Shaping an antibody interface on the phosphatase YidA

A helical glutamine lay at the centre of the chosen site on YidA, a phosphatase from Gammaproteobacteria, with hydrophobic side chains nearby and an acidic loop to one side. The binder was an antibody Fv. All structures and outcomes here were predicted by computer, and none was checked by experiment.

Target sequence: MAIKLIAIDMDGTLLNPQHEITPAVKSALDRARQQGVSIVLTTGRPFVGIQRYLMELDMQTPGQYAISNNGALVHQAEDGECVAESDADL

Starting Fv: VH: DVQLKQSGPGLVQPSQSLSITCTVSGFSLTDDDVHWVRQSPGKGLEWLGVIFGSGRTRYNAAFISRLTISKDNSKSQVFFKMNSLQANDTGIYYCGRDDGRTGIDYWGQGTSVTVSS VL: DIQMTQTTSSLSASLGDRVTISCRASQDYDLVINWYQQKPDGTVKLLIYYASRLYSGVPSRFSGSGSGTDYSLTISNLEQEDIATYFCQQFYPLGSTFGGGTKLEIK

The two are predicted to dock like this:
């Protein structure tokens, strides 16, 4: 089986210095998704800081996820519902 | 063509419930989201909540205790119900379509609601 | 929560003028900033999305700009049909917020 899932860091990989997704990057992600690869955005930002890019990538759909707050929170991409969180005390 | 048509009462007594039906055409409620926004003299435009294509809902925290949004996908209808209305709930209530690409690009005509003493 | 501020509540201008309406966000998270027009009859239309992208069917005399916390809507060559109230919005499905609006009147 080829790669099933790619986690992409927003500020270090997805976005250029102008905080934009280039057409080349978007095309590459679209091709990966067409081949059945799941894309997960990850960032140190809160979810409100991810949602623009989920909209631009057409990823606000059921079954998509995003990781915010440096891995502390996992959200459903459609509605931002937190479905997992890291608890440092346990 | 995308359209949202609103119905519901315009005059409501205090402590009563407000019900508005938003009937949509030109898109499927399973594909797109429907937002509710009100306009009041004291607070301008206020986002109230959303029902997603999946049927999941999110509410403004200030309204979550008294607001319910639901839908019937087969009838192309979205239902808005807010309980315990007070005078400061007077305003115009809108439903609006969001296809996940831009924002609320199509709005209903608005339902003018007056909460009289 | 993100607050959106439009400090100018009303603005008067002449036909053909260039007007700029300002909007400030309380925080900078690469927000989705949209602009809406509300006509006097209550009709609401999306004009600009993602701060600067013109929505389909909107006249090219409307443009949006800004980044970070400062955003603006510009109307060039003002026409009679542009009498309306203009709202900015931080569009966020978990808690969208709107600016207070700027009412545009034509002298």
């Amino acid at each position: 089986m080829a790669i099933k899932l790619i986690a992409i860091d927003m500020d270090g990989t997805l976005l250029n210095p102008q905080h934009e997704i280039t057409p080349a990057v978007k095309s590459a992600l679209d091709r990966a998704r067409q081949q059945g690869v799941s894309i997960v955005l990850t960032t140190g930002r809160p979810f409100v800081g991810i949602q623009r890019y989920l909209m631009e990538l057409d990823m606000q759909t059921p079954g998509q996820y995003a990781i915010s707050n440096n891995g502390a929170l996992v959200h459903q991409a459609e509605d931002g519902e937190c479905v997992a969180e890291s608890d440092a005390d346990l | 063509d995308v359209q949202l048509k609103q119905s519901g009462p315009g005059l409501v007594q205090p402590s009563q419930s407000l019900s508005i039906t938003c009937t949509v055409s030109g898109f499927s409620l399973t594909d797109d989201d429907v937002h509710w926004v009100r306009q009041s003299p004291g607070k301008g435009l206020e986002w109230l909540g959303v029902i997603f294509g999946s049927g999941r809902t999110r509410y403004n925290a200030a309204f979550i205790s008294r607001l319910t949004i639901s839908k019937d996908n087969s009838k192309s209808q979205v239902f808005f119900k807010m309980n315990s209305l007070q005078a400061n709930d007077t305003g115009i209530y809108y439903c609006g379509r969001d296809d996940g690409r831009t924002g609320i690009d199509y709005w209903g005509q608005g339902t003018s609601v007056t909460v009289s003493s | 929560d993100i607050q959106m501020t439009q400090t100018t509540s009303s603005l008067s201008a002449s036909l053909g003028d260039r007007v700029t309406i300002s909007c400030r966000a309380s925080q900078d998270y690469d927000l989705v900033i949209n602009w809406y027009q509300q006509k006097p009859d209550g009709t609401v239309k999306l004009l600009i999305y993602y701060a600067s992208r013109l929505y389909s069917g909107v006249p090219s005399r409307f443009s949006g700009s800004g980044s970070g916390t400062d955003y603006s809507l510009t109307i060039s060559n003002l026409e009679q049909e542009d009498i309306a109230t203009y709202f900015c919005q931080q569009f966020y499905p978990l808690g969208s917020t709107f600016g207070g609006g700027t009412k545009l009147e034509i002298k």

Residues are numbered sequentially along each chain; H: and L: mark the heavy and light chains, and target residues have no prefix. Initially, CDR-L3 gripped Gln51, Phe47 and Val48, while CDR-H2 faced the acidic Glu78, Asp79 and Glu81. Each design was built on and compared with the template, the best sequence so far.

The predicted verdict on H:Asp33→Asn + L:Pro93→Phe was improved binding. The asparagine removed a negative charge near Glu78. In CDR-L3, where proline had only grazed the target, phenylalanine packed against Phe47, Gln51, Gln60 and Asp79, and its backbone hydrogen-bonded to Gln51. Either change could have helped, and this design became the template.

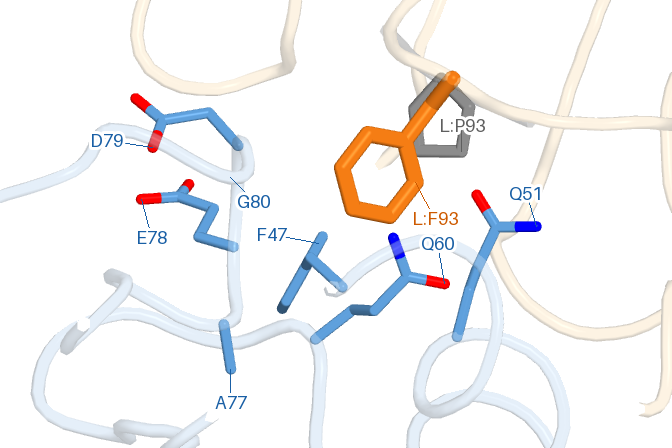
L:Pro93→Phe near Phe47, Gln51, Gln60 and Asp79, with the old side chain gray, the new one orange and target residues blue. Dashes in these pictures mark polar contacts in a single prediction; the text counts only contacts that most of the models share.

With L:Asp30→Asn + L:Gln90→Met included, the binder was expected to track the template closely. The CDR-L1 asparagine kept the hydrogen bond to Tyr53 but lost His19 and the salt bridge to Arg45, while L:90 remained marginal. The contacts did not explain why these losses cost so little. The template stayed.

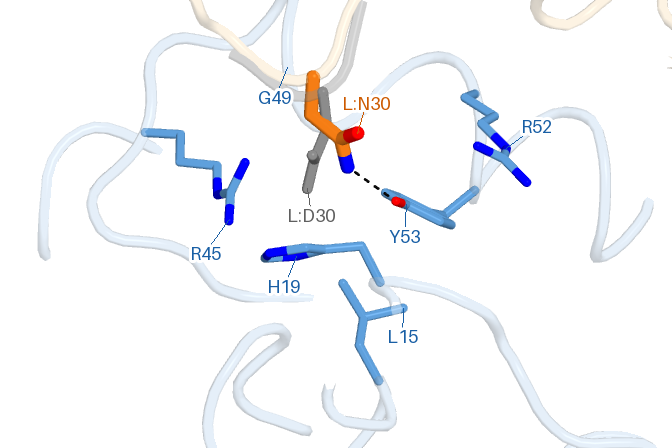
L:Asp30→Asn near His19, Arg45 and Tyr53.

According to the model, H:Gly100→Val + L:Phe93→Arg likely diminished binding greatly. No reliable complex emerged, leaving the cause uncertain. Valine may have strained CDR-H3, or arginine may have fitted poorly where the ring had packed. Both were discarded.

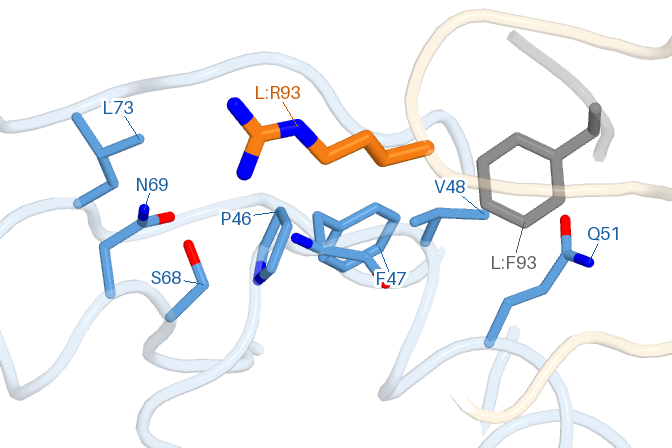
L:Phe93→Arg, laid onto the earlier pose, near Phe47, Val48 and Gln51.

The H:Ser54→Arg + L:Tyr92→Ser variant was predicted to bind about as well as the template. Arginine reached Pro62 and formed a salt bridge with Glu78. Serine traded the ring's packing on Phe47 and Val48 for a hydrogen bond to Gln51, while L:Phe91 lost its own. Gains and losses may have cancelled, and neither change was kept.

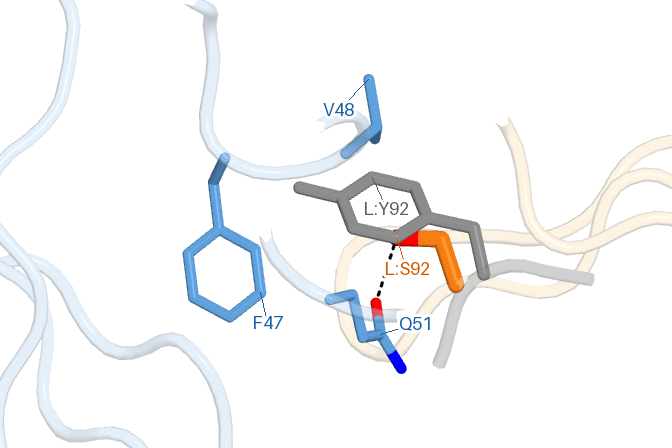
L:Tyr92→Ser beside Phe47, Val48 and Gln51.

Under L:Phe93→Val + L:Leu94→Arg, computed affinity moved sharply upward. Valine gave up Phe47 and Gln60 but still held Gln51 and Asp79. Whereas leucine had merely rested on Gly80, arginine hydrogen-bonded to the backbone of Asp79 and Gly80 and paired with Glu81. Its charge plausibly suited the acidic loop, although valine may have contributed. This became the template.

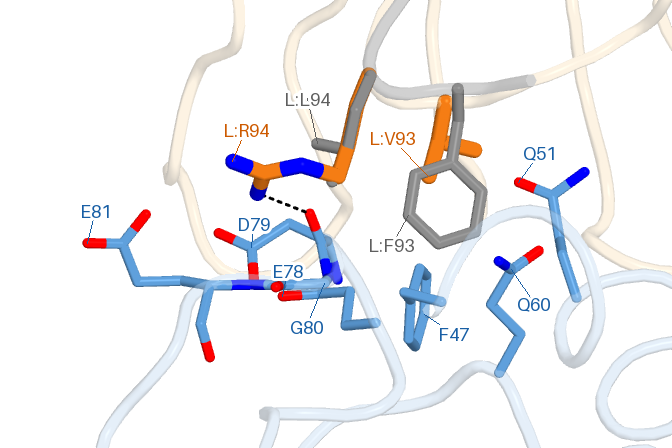
L:Phe93→Val + L:Leu94→Arg near Gln51, Asp79, Gly80 and Glu81.

With L:Tyr50→Asn + L:Tyr92→Trp, predicted binding suffered. In CDR-L2, asparagine touched Arg52 and hydrogen-bonded to Glu56 but abandoned Met55. Tryptophan retained Phe47 and Val48 and reached Gln51, against which L:Val93 stopped packing. The larger ring may have crowded its neighbour, and the pair was dropped.

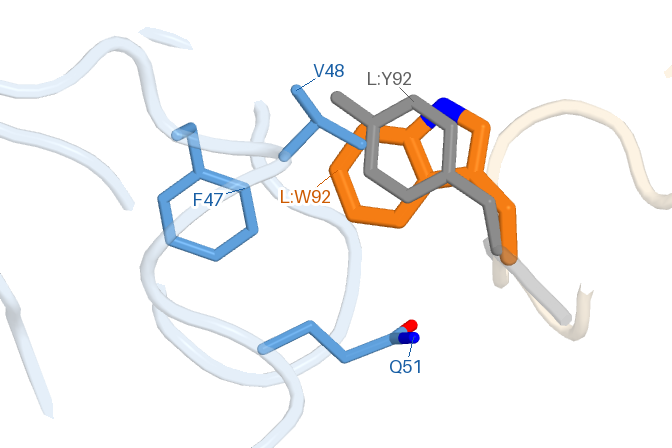
L:Tyr92→Trp against Phe47, Val48 and Gln51.

For H:Gly100→Lys + H:Arg101→Lys, the model's verdict was improved binding. In CDR-H3, H:Lys100 packed on Gln60, which glycine had scarcely reached, while H:Lys101 gave up arginine's salt bridge to Asp58. The new packing or added positive charge may have outweighed that loss. Both lysines entered the template.

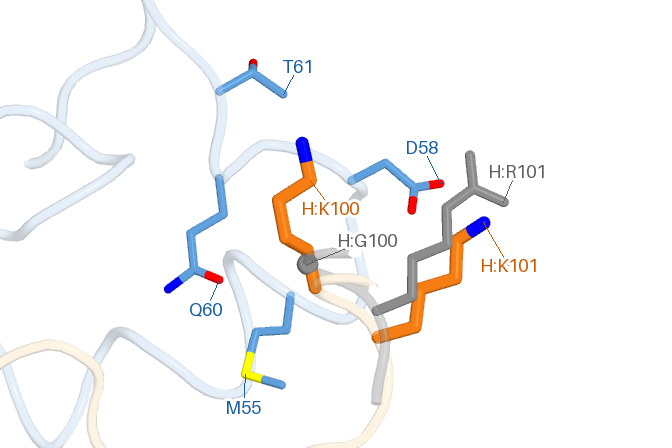
H:Gly100→Lys + H:Arg101→Lys near Met55, Asp58 and Gln60.

Carrying L:Val32→Asp + L:Arg94→Ser, the binder was expected to fall far short of the template. Aspartate added a salt bridge with Arg52 and a hydrogen bond to Gln51. Serine, however, kept only the bond to the Asp79 backbone. Lost coverage of the acidic loop, or the cost of burying aspartate, could explain the decline. Neither change was retained.

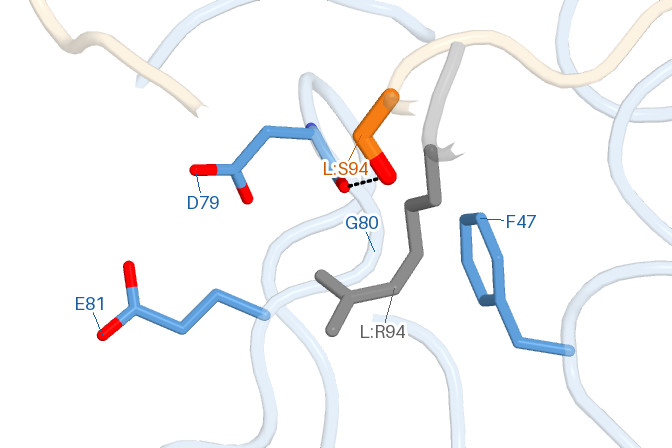
L:Arg94→Ser near Asp79, Gly80 and Glu81.

The model suggested that L:Leu31→Val + L:Phe91→Leu weakened binding severely. Valine gained packing on Val48, but leucine lost phenylalanine's contact with Met55 and its backbone bond to Gln51. The pose shifted, with CDR-H2 moving from Glu78 toward Glu81, perhaps because the ring had seated the antibody. The template stood.

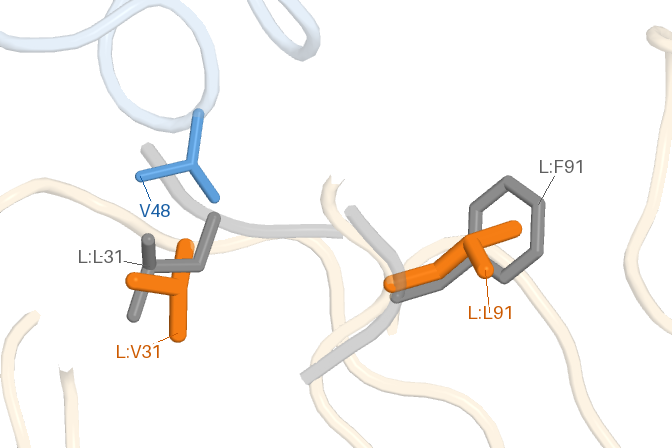
L:Phe91→Leu + L:Leu31→Val near Val48, with the old binder laid onto the new pose.

The H:Arg56→Thr + L:Tyr92→Asn variant bound worse in the prediction. Threonine touched Asp79 but could not replace the salt bridge, and asparagine surrendered tyrosine's packing on Phe47 and Val48 and its bond to the Val48 backbone. Either loss might have mattered, and both changes were set aside.

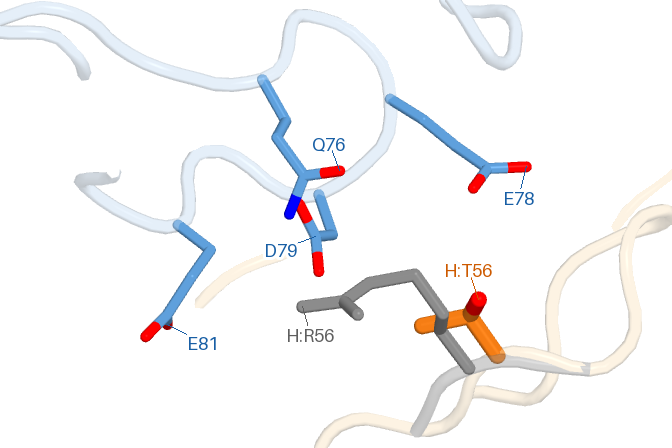
H:Arg56→Thr near Glu78, Asp79 and Glu81.

Under L:Tyr29→Gly + L:Val93→Gly, modelled affinity dropped steeply. Packing on Pro46 and Val48 vanished with the tyrosine, and packing on Gln51 and Asp79 with the valine. L:Gly93 kept its backbone bond to Gln51, but L:Phe91 did not. The glycines probably left gaps and loosened the loops, and were not adopted.

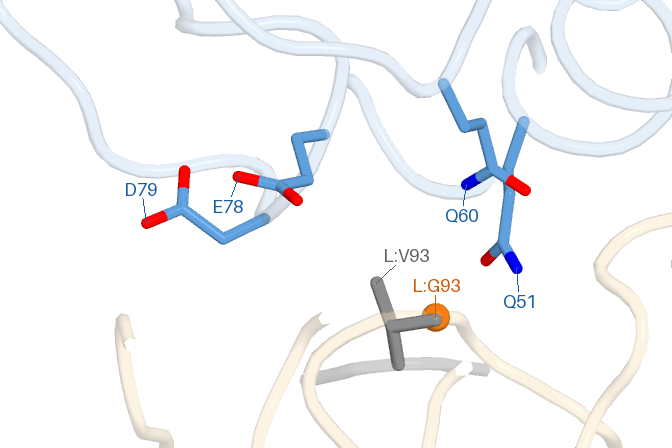
L:Val93→Gly near Gln51 and Asp79.

In the case of H:Ser54→Asn + L:Phe91→Met, predicted binding suffered badly. Asparagine hydrogen-bonded to Asp79 as well as Glu78, but H:Arg58 lost its salt bridge to Asp79. Methionine preserved the backbone bond to Gln51 without packing on Met55, hinting that the bond alone was insufficient. The template was unchanged.

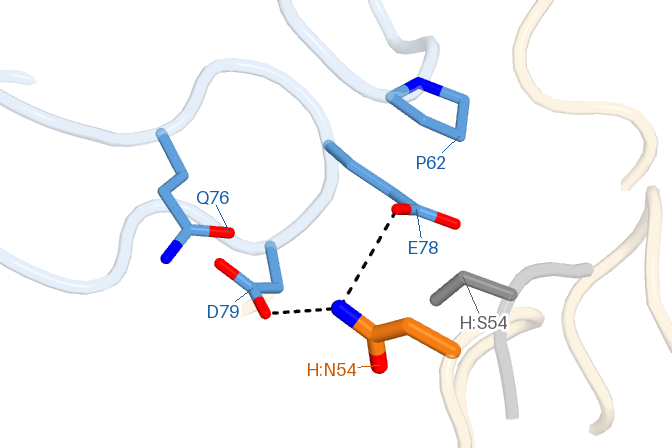
H:Ser54→Asn near Glu78 and Asp79.

The computed verdict on H:Arg56→Ile + L:Phe91→Met was greatly reduced binding. Isoleucine lay against Asp79 with no charge to offer, and this time methionine made no stable contact. The design, which lost both a salt bridge and the ring on Met55, was not carried forward.

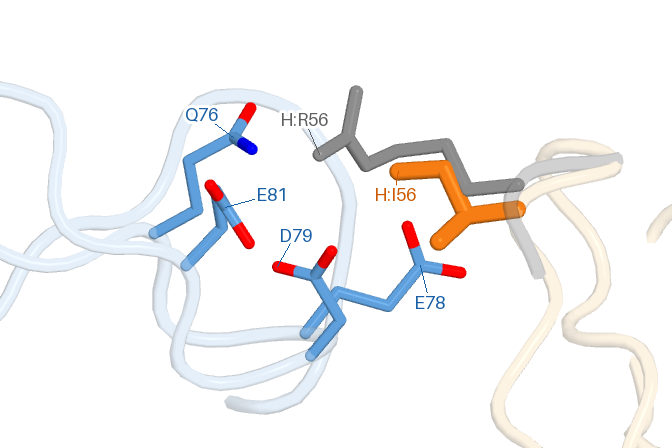
H:Arg56→Ile near Asp79 and Glu81.

With L:Tyr50→Gly + L:Tyr92→Phe present, the binder was expected to match the template closely. Glycine forfeited the packing on Met55 and Glu56. Phenylalanine lost the hydrogen bond to Val48 but covered Phe47, Val48 and Gln51. Unless the changes offset each other, neither the L:50 ring nor the L:92 hydroxyl was essential. The template remained.

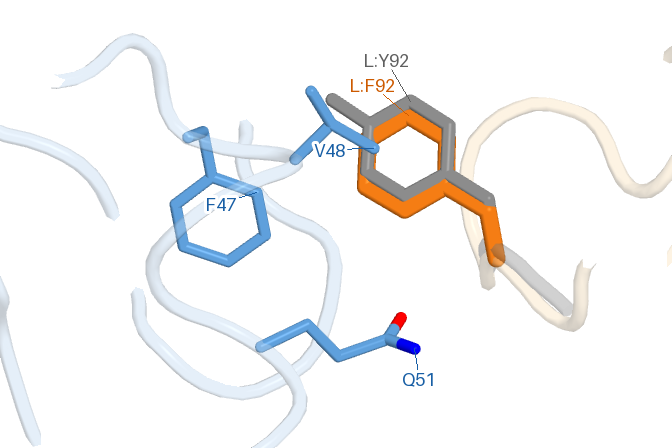
L:Tyr92→Phe against Phe47, Val48 and Gln51.

By the model's account, H:Arg56→Leu + L:Phe91→Ile likely reduced binding greatly. Leucine touched Asp79 without a salt bridge, and isoleucine kept the backbone bond to Gln51 but missed Met55. Aliphatic bulk apparently could not replace the charge, the ring, or both, and the pair was discarded.

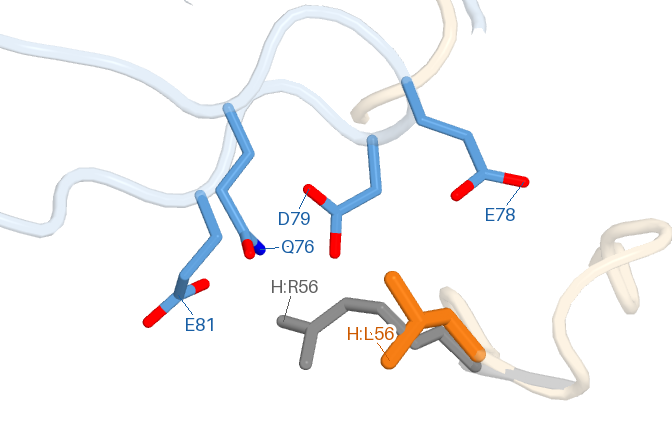
H:Arg56→Leu near Asp79 and Glu81.

The best design overall combined H:Asp33→Asn + H:Gly100→Lys + H:Arg101→Lys + L:Pro93→Val + L:Leu94→Arg. It was predicted to bind far better than the starting Fv, with a confidently modelled interface.

Final Fv: VH: DVQLKQSGPGLVQPSQSLSITCTVSGFSLTDDNVHWVRQSPGKGLEWLGVIFGSGRTRYNAAFISRLTISKDNSKSQVFFKMNSLQANDTGIYYCGRDDKKTGIDYWGQGTSVTVSS VL: DIQMTQTTSSLSASLGDRVTISCRASQDYDLVINWYQQKPDGTVKLLIYYASRLYSGVPSRFSGSGSGTDYSLTISNLEQEDIATYFCQQFYVRGSTFGGGTKLEIK

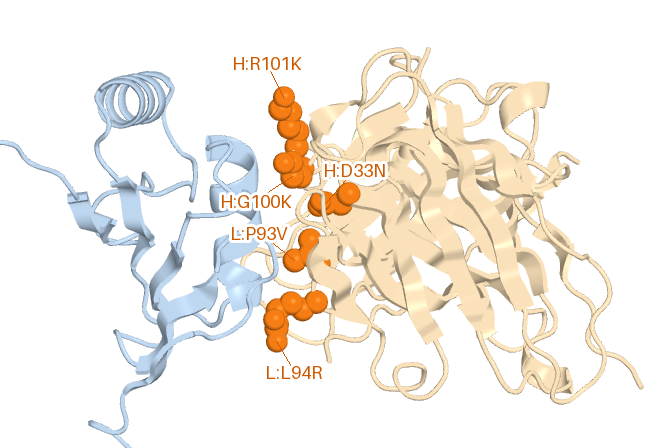
The final complex, with the target pale blue, the binder pale orange and side chains differing from the start as orange spheres.

Because changes came in pairs, individual preferences remained inferences. At the centre, the predictions favored backbone hydrogen bonds from L:91 and L:93 to Gln51, with phenylalanine at L:91 against Met55 and a compact valine at L:93. They favored tyrosine at L:29 and tyrosine or phenylalanine at L:92 over the Pro46–Val48 patch. Around the acidic loop they favored arginines at H:56 and L:94, alongside H:Arg58, and a neutral H:33, while lysine at H:100 reached Gln60. L:30, L:50 and H:54 each tolerated a change in at least one pairing. The combinations to avoid were those that removed the L:91 ring, stripped positive charge from beside the acidic loop, or cut L:29 and L:93 down to glycine.